The binder covers a patch of strands and loops on a bacterial CopC domain-containing protein, where aromatic and aliphatic side chains lie beside backbone groups open to hydrogen bonding.

Target sequence: MRTSLAIAALLGLLGSQAAVPHAFPEQAEPRVGAVTDGLPSQVRIWFDADLEPAFSTLRVLDAQGRQVNRDPGQVNAEQERLLEARLPPLPPGVYHVFWRVIARDGHATEGDYTFTVGR

Starting binder sequence: MSEPFRRFRERQSRWVSDEVLEKFLERFPEEKFERLQEALVRRGLLAPPGEPGSDFNVVEFSDGSWWVVLPNPDGGTSVLRFPNEEALDEWIRQ

Predicted starting complex, target first:
């Protein structure tokens, strides 16, 4: 399974690279690697830059690879840095979040992480 | 611990669980954070500690790449990407 993040296709050259604008996560509920205390009603990720709503996606998969968020993830209409997806009541288990965003300046970032719904 | 490092830890705690953060800090302790901060300031990429624009983030991705995330005056962030920790370490020493 590919778990790497890549920005601007292969800008991974050694040293001295010019800084390139991006949107990166700065807050998440549930947090990366968290074991939740109850049933999360949504996944929310706040980014450090405004997002393009049309190109930003959020998928939550269960341990069997089945997507559990029925509505597509979307950028919050009043908080353009917030990407979110509502969740049905989830059984205990490990869930895998896949996100992809495009900042208003056109740069894409993507990543994935897990959280665990506790008993 | 230094105030810039404390703020860095606090920012990370909003994104990752405490367990994930503790594991990361075993490999990237305060001393290394401070050396990176000094290298960024020396190169004119970051404001000196205690001034606006002096906070930054560091992220290690699962492919082993390291990303240094810098404030962008116009909004958003700017990044320096290193293919592995050795490349970052060498950059710090220069």
């Amino acid at each position: 399974m590919r778990t790497s993040l890549a920005i601007a296709a292969l800008l991974g050259l050694l040293g001295s690279q010019a800084a390139v604008p991006h949107a990166f996560p700065e807050q998440a509920e549930p947090r990366v690697g968290a074991v939740t205390d109850g049933l999360p009603s949504q996944v929310r990720i706040w980014f450090d830059a405004d997002l393009e709503p049309a190109f930003s996606t959020l998928r939550v998969l269960d341990a069997q690879g089945r997507q559990v968020n029925r509505d597509p993830g979307q950028v919050n209409a009043e908080q353009e840095r917030l990407l979110e997806a509502r969740l049905p009541p989830l059984p205990p288990g490990v869930y895998h979040v896949f996100w992809r965003v495009i900042a208003r300046d056109g740069h894409a970032t993507e990543g994935d992480y897990t959280f665990t719904v506790g008993r | 611990m230094s105030e810039p490092f404390r703020r860095f830890r606090e920012r990370q705690s909003r994104w990752v669980s405490d367990e994930v953060l503790e594991k990361f800090l075993e490999r990237f302790p305060e001393e290394k954070f401070e050396r990176l901060q000094e290298a960024l300031v020396r190169r004119g990429l970051l404001a000196p500690p205690g001034e606006p624009g002096s906070d930054f983030n560091v992220v290690e991705f699962s492919d082993g790449s390291w990303w240094v995330v810098l404030p962008n005056p116009d909004g958003g962030t700017s990044v320096l990407r290193f293919p592995n920790e050795e490349a970052l370490d060498e950059w710090i020493r220069q």

At the start, binder residues S13 to D18 lie against the target around Q27, R31 and V32, while the binder's three strands cover target F24. All structures here come from a model, and the effects on binding are predicted from those interfaces rather than measured. Substitutions always refer to binder residues.

## Round 1: positions 11, 83 and 91

The substitutions are R11->M, P83->T and W91->L. R11, in the first helix, grazes target E26; loop residue P83 and fourth-helix W91 have no steady contact. Swapped into the starting design, they do not alter predicted binding and are dropped. The pose shifts, but none of the new residues engages the target.

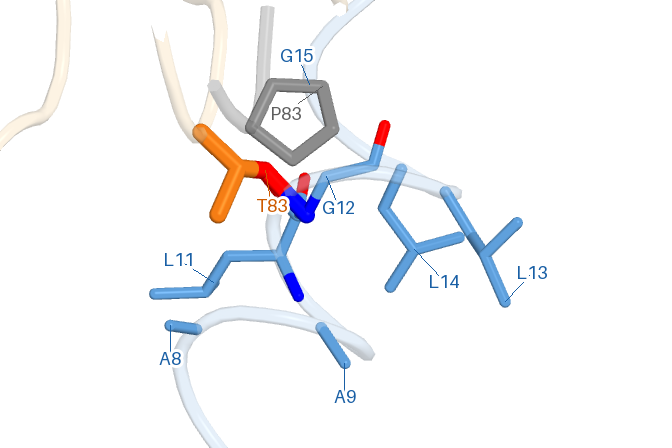
P83->T near target L11 and L14, with the old side chain gray, the new one orange and target residues blue. Only one of the repeated predictions is pictured each time, with dashes for its possible hydrogen bonds; the description keeps to bonds found in a majority of the models.

## Round 2: position 61

F61->Y adds a hydroxyl to a first-strand ring resting on target F24. The variant is predicted to be a better binder and becomes the best design so far. The tyrosine only brushes F24, so the contacts do not explain the gain.

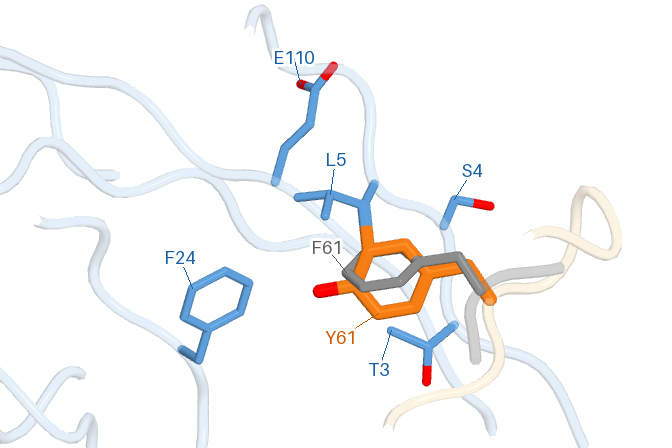
F61->Y with target L5, F24 and E110.

## Round 3: positions 62 and 77

S62->L changes a loop residue grazing target D112, and T77->Y a third-strand residue grazing target V20 and P21. The prediction: a worse binder. The variant cannot be placed reliably on the target. Either larger side chain may be hard to accommodate.

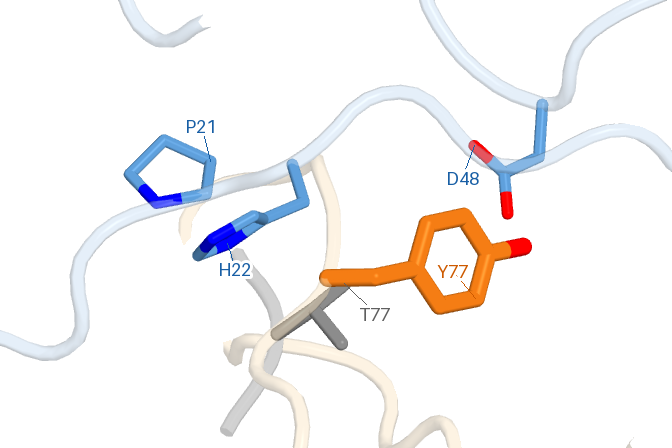
T77->Y with target P21, H22 and D48.

## Round 4: position 17

S17->R replaces a loop serine that hydrogen bonds to the backbone of target V32 and lies against A34. In the best design so far, the change severely impairs predicted binding. No dependable pose emerges, probably because arginine is too large to sit so close to the target's loop.

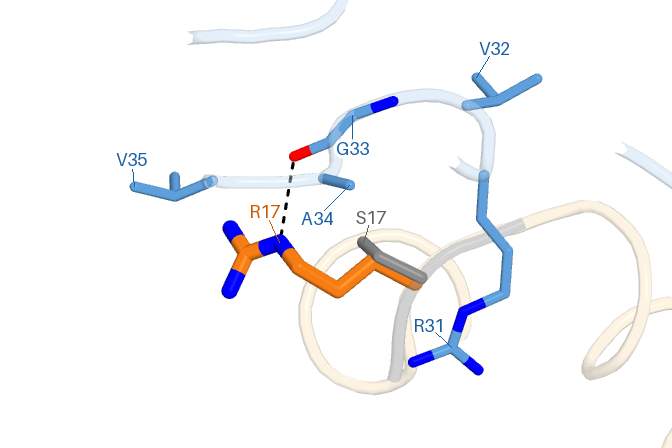
S17->R beside target residues R31 to V35.

## Round 5: positions 15, 61 and 78

This round combines W15->F, Y61->S and S78->A. First-helix W15 nestles among target P25, Q27, A28, V32 and Y113, while Y61 brushes target F24 and third-strand S78 brushes A19. The variant is modelled to be about as good a binder as the best design so far and is not kept. F15 loses target Y113 but adds E26, S61 meets L5, and A78 settles on A19. A smaller aromatic ring seems able to do much of the tryptophan's work, though the other changes could mask a cost.

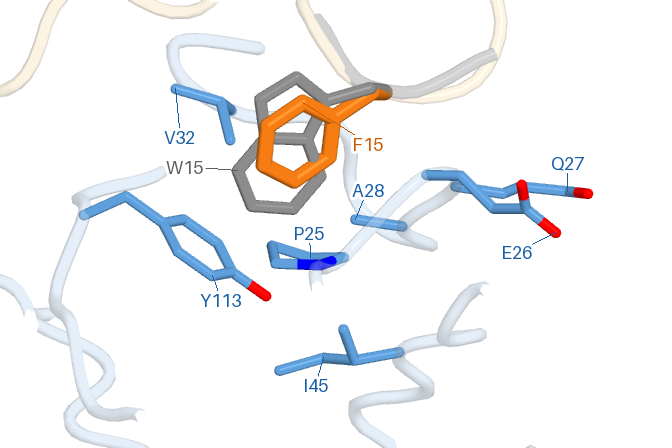
W15->F with target P25, Q27, V32 and Y113.

## Round 6: position 77

T77->F replaces the threonine at the edge of target V20 and P21, this time alone. The computed result: a worse binder. The ring lies against target D48, and a carboxylate is a poor partner for a bulky hydrophobic group. A similar mismatch may have affected tyrosine in round 3.

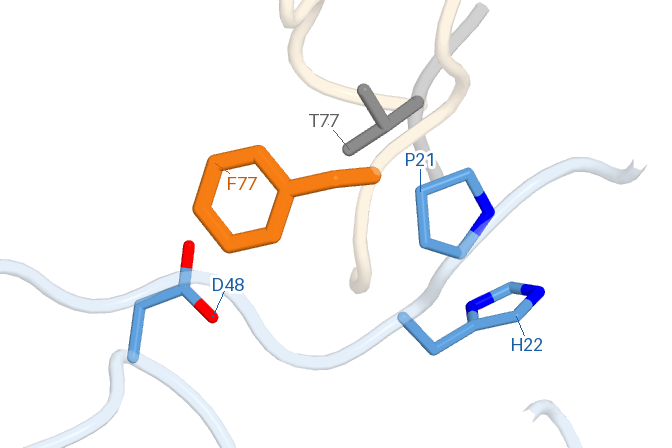
T77->F with target P21, H22 and D48.

## Round 7: position 80

L80->M changes a third-strand residue with no stable target contact at this stage. Swapped in, it leaves predicted binding unchanged, and leucine stays. Methionine, similarly hydrophobic but more flexible, only skims target S16.

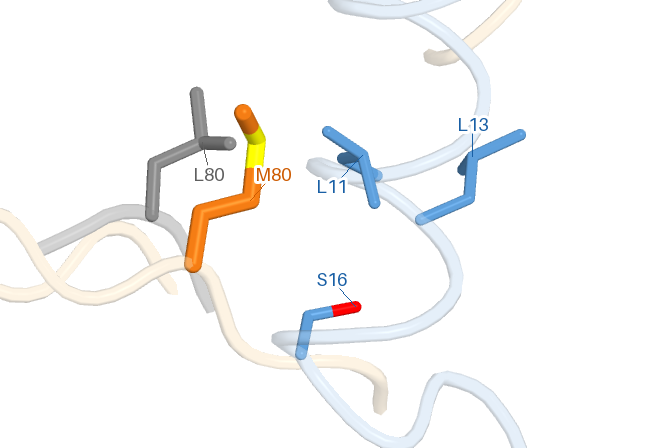
L80->M with target L11, L13 and S16.

## Round 8: positions 15 and 20

W15->T replaces the ring spanning target P25, Q27, A28, V32 and Y113, and V20->D puts a charge in the binder's second helix, just within reach of target V32 and G33. The variant is predicted to be a far worse binder than the best design so far. It has no reliable pose. Threonine probably cannot fill the ring's space, and aspartate may be unwelcome beside a valine, but the two effects cannot be separated.

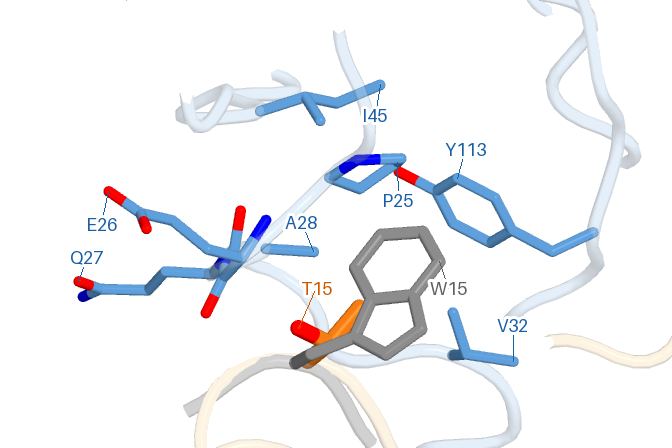
W15->T with target P25, Q27, V32 and Y113.

## Round 9: position 81

R81->L removes a charge from a third-strand position with no lasting target contact. The prediction: no change in binding, so arginine stays. The pose shifts and leucine meets target L11, a hydrophobic contact that apparently brings no net benefit.

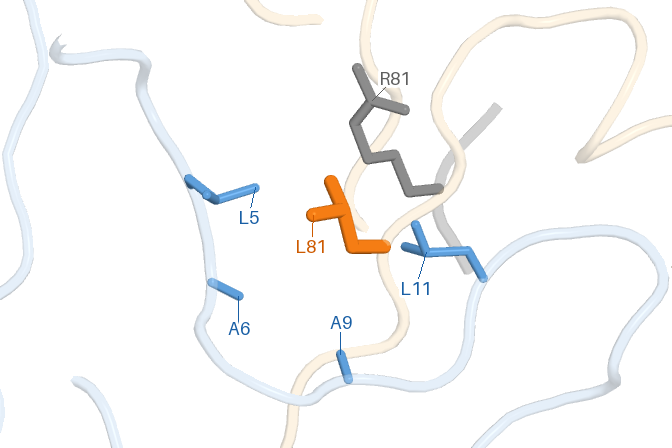
R81->L with target L5, A9 and L11.

## Round 10: positions 16 and 79

V16->L enlarges a loop residue on target V32, and V79->A trims a third-strand residue on target F24. Swapped into the best design so far, the pair greatly boosts predicted binding, and both are carried forward. Each keeps its partner in a shifted pose. Leucine's longer reach and alanine's smaller bulk may let the surfaces fit more closely, though neither is tested alone.

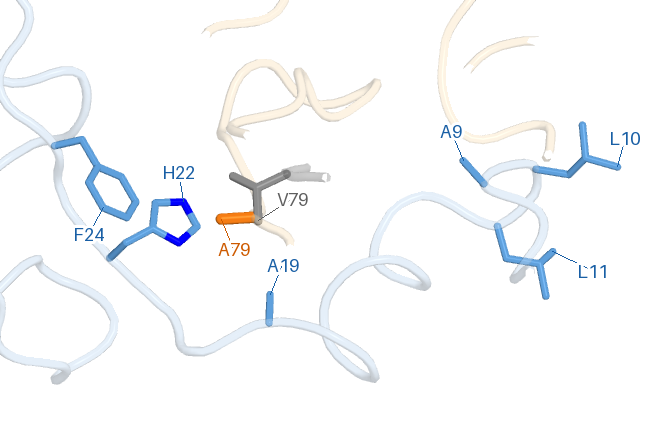
V79->A with target A19, H22 and F24.

## Round 11: positions 14, 61 and 94

The substitutions are R14->Q, Y61->N and Q94->F. First-helix R14 lies along target Q27 and shares a backbone hydrogen bond with A28, Y61 now rests on target F24, and terminal Q94 has no steady partner. The variant is expected to be a worse binder than the best design so far. As the pose shifts, Q14 keeps both contacts and F94 gains none, while N61 loses F24. That lost packing may contribute, although serine was tolerated at 61 in an earlier combination.

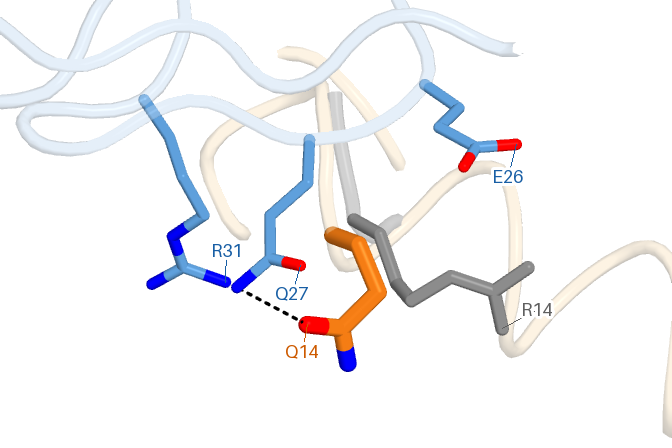
R14->Q with target E26, Q27 and R31.

## Round 12: positions 42 and 81

R42->W, in the third helix, and R81->E replace arginines that do not steadily touch the target. The modelled result: no change in binding, and neither is kept. The pose moves, but W42 stays uninvolved and E81 merely grazes target S4 and L5, suggesting that charge at 81 matters little here.

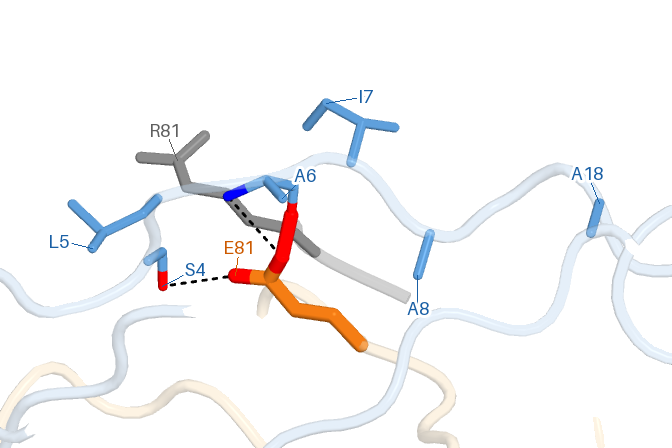
R81->E with target S4, L5 and A18.

## Round 13: positions 18 and 81

D18->W replaces the second-helix aspartate that forms a salt bridge with target R31, and R81->Y replaces an unengaged arginine. Together they impair predicted binding. In the shifted pose, W18 has no stable contact and Y81 only skims target Q17. Losing the charge pair is the likeliest cause.

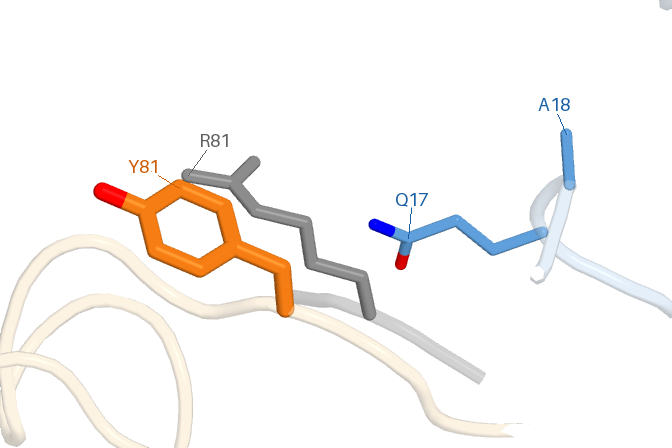
R81->Y with target Q17 and A18.

## Round 14: positions 14 and 69

R14->Y changes the residue on target Q27 and A28, and V69->F enlarges a second-strand residue on target F24. The variant is computed to be a far worse binder than the best design so far. Both new residues keep those partners, but the pose moves and binder W15 loses its packing against target P25, A28 and Y113. Added bulk at either site may lever the tryptophan out of place.

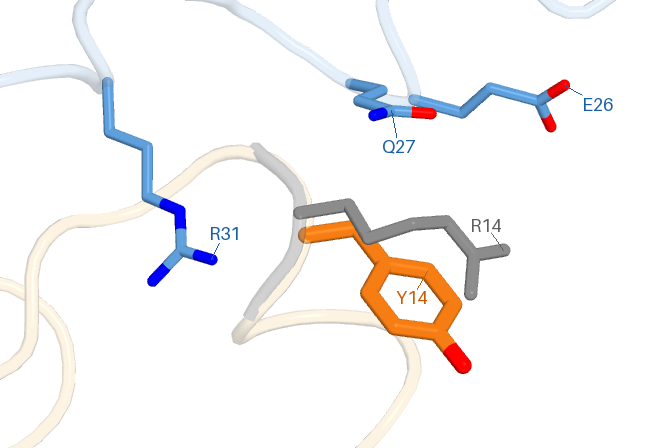
R14->Y with target E26, Q27 and R31.

## Round 15: positions 17, 18 and 20

S17->F, D18->T and V20->T come together. S17 hydrogen bonds to target V32 and touches G33 and A34, D18 pairs with target R31, and binder V20 leans on V32. The prediction: a far worse binder. No convincing pose is found. Crowding at 17 would echo round 4, and a lost salt bridge round 13, while threonine at 20 adds polarity to a hydrophobic contact.

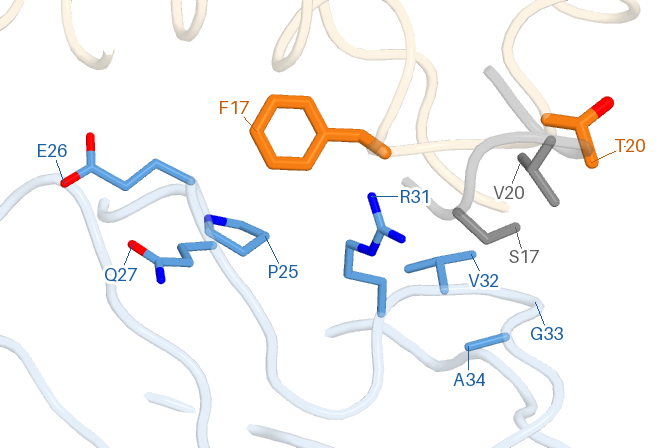
S17->F and V20->T, laid onto the earlier design's pose, with target R31, V32, G33 and A34.

## Round 16: position 61

Y61->F takes the hydroxyl off the ring on target F24. Swapped into the best design so far, it does not alter predicted binding, so tyrosine stays. Phenylalanine touches target F24, W99 and T109 in a shifted pose, and this wider packing may offset whatever the hydroxyl offers.

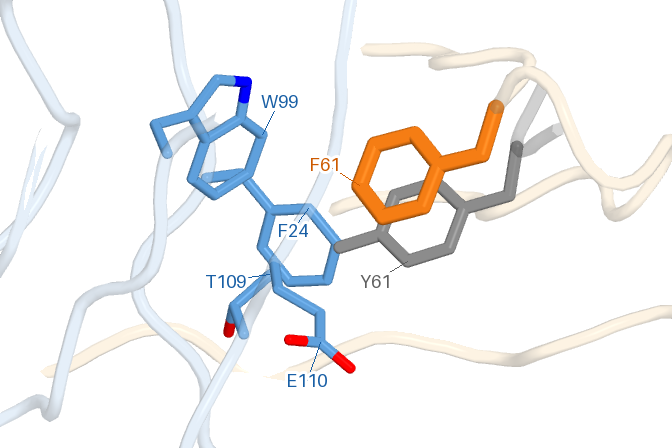
Y61->F with target F24, W99, T109 and E110.

## Round 17: positions 17, 62 and 81

The substitutions are S17->A, S62->N and R81->K. S17 bonds to target V32 and touches G33 and A34, S62 grazes target D112, and R81 has no steady partner. The variant is predicted to be a better binder than the best design so far, and all three are kept.

A17 gives up the serine's side-chain hydrogen bond but keeps the backbone one and fits against target R31, G33 and A34. N62 hydrogen bonds to the backbone of target E110, and K81 pairs backbone to backbone with target Q17. As the pose shifts, binder Y61 gains target T109 and a bond to the E110 backbone, while A79 leaves F24. The new hydrogen bonds plausibly account for the gain, though no single substitution can be credited.

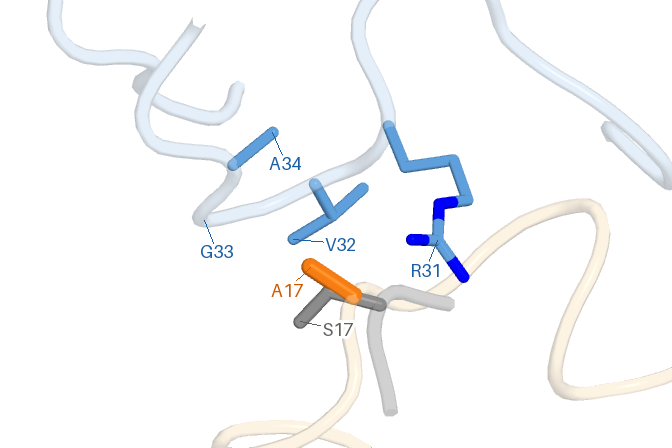
S17->A with target R31, V32, G33 and A34.

## Round 18: position 80

L80->A shortens the leucine, which now lies against target Q17. The computed result: a worse binder, so leucine stays. The pose shifts, A80 meets target L11, and binder L45 and W91 reach target L10 and L14, respectively. These contacts apparently do not make up for the longer side chain.

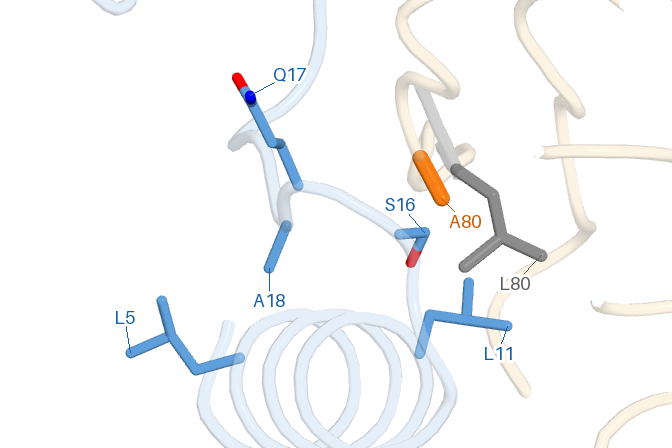
L80->A with target L11, S16 and Q17.

## What the predictions favor

The best design overall comes from round 17. It carries V16->L, S17->A, F61->Y, S62->N, V79->A and R81->K, and is predicted to bind far better than the start, with a confidently modelled interface.

Final binder sequence: MSEPFRRFRERQSRWLADEVLEKFLERFPEEKFERLQEALVRRGLLAPPGEPGSDFNVVEYNDGSWWVVLPNPDGGTSALKFPNEEALDEWIRQ

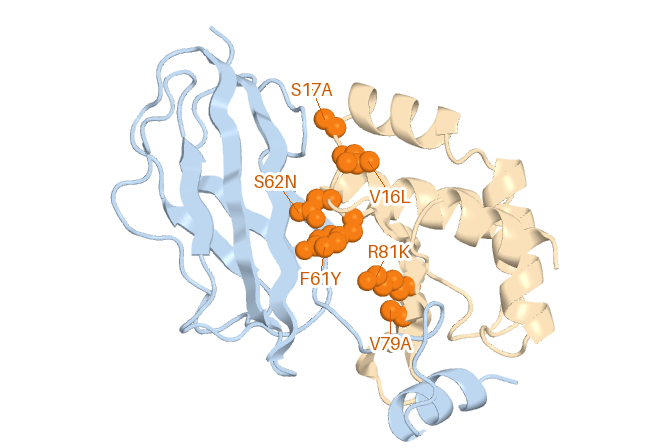
The final complex, with the target pale blue, the binder pale orange and side chains that differ from the start as orange spheres.

The predictions favor a binder whose residues 13 to 20 fit closely around target V32, secured by backbone hydrogen bonds. That means an aromatic ring at 15, aliphatic side chains at 16 and 20, a small residue at 17, and aspartate at 18 facing target R31. Binder V59, Y61 and W67 give target F24 a hydrophobic cover, and Y61 and N62 offer hydrogen bonds to the backbone of target E110. On the third strand, the favored arrangement has alanine at 79 and a longer hydrophobic residue at 80, with the backbones of 79 and 81 pairing with target A19 and Q17.

The predictions argue against bulk at 17, aromatic rings at 77 and alanine at 80. Less certainly, because these changes come only in combinations, they also disfavor losing the ring at 15 or the charge at 18, making 20 polar, and placing aromatic rings at both 14 and 69.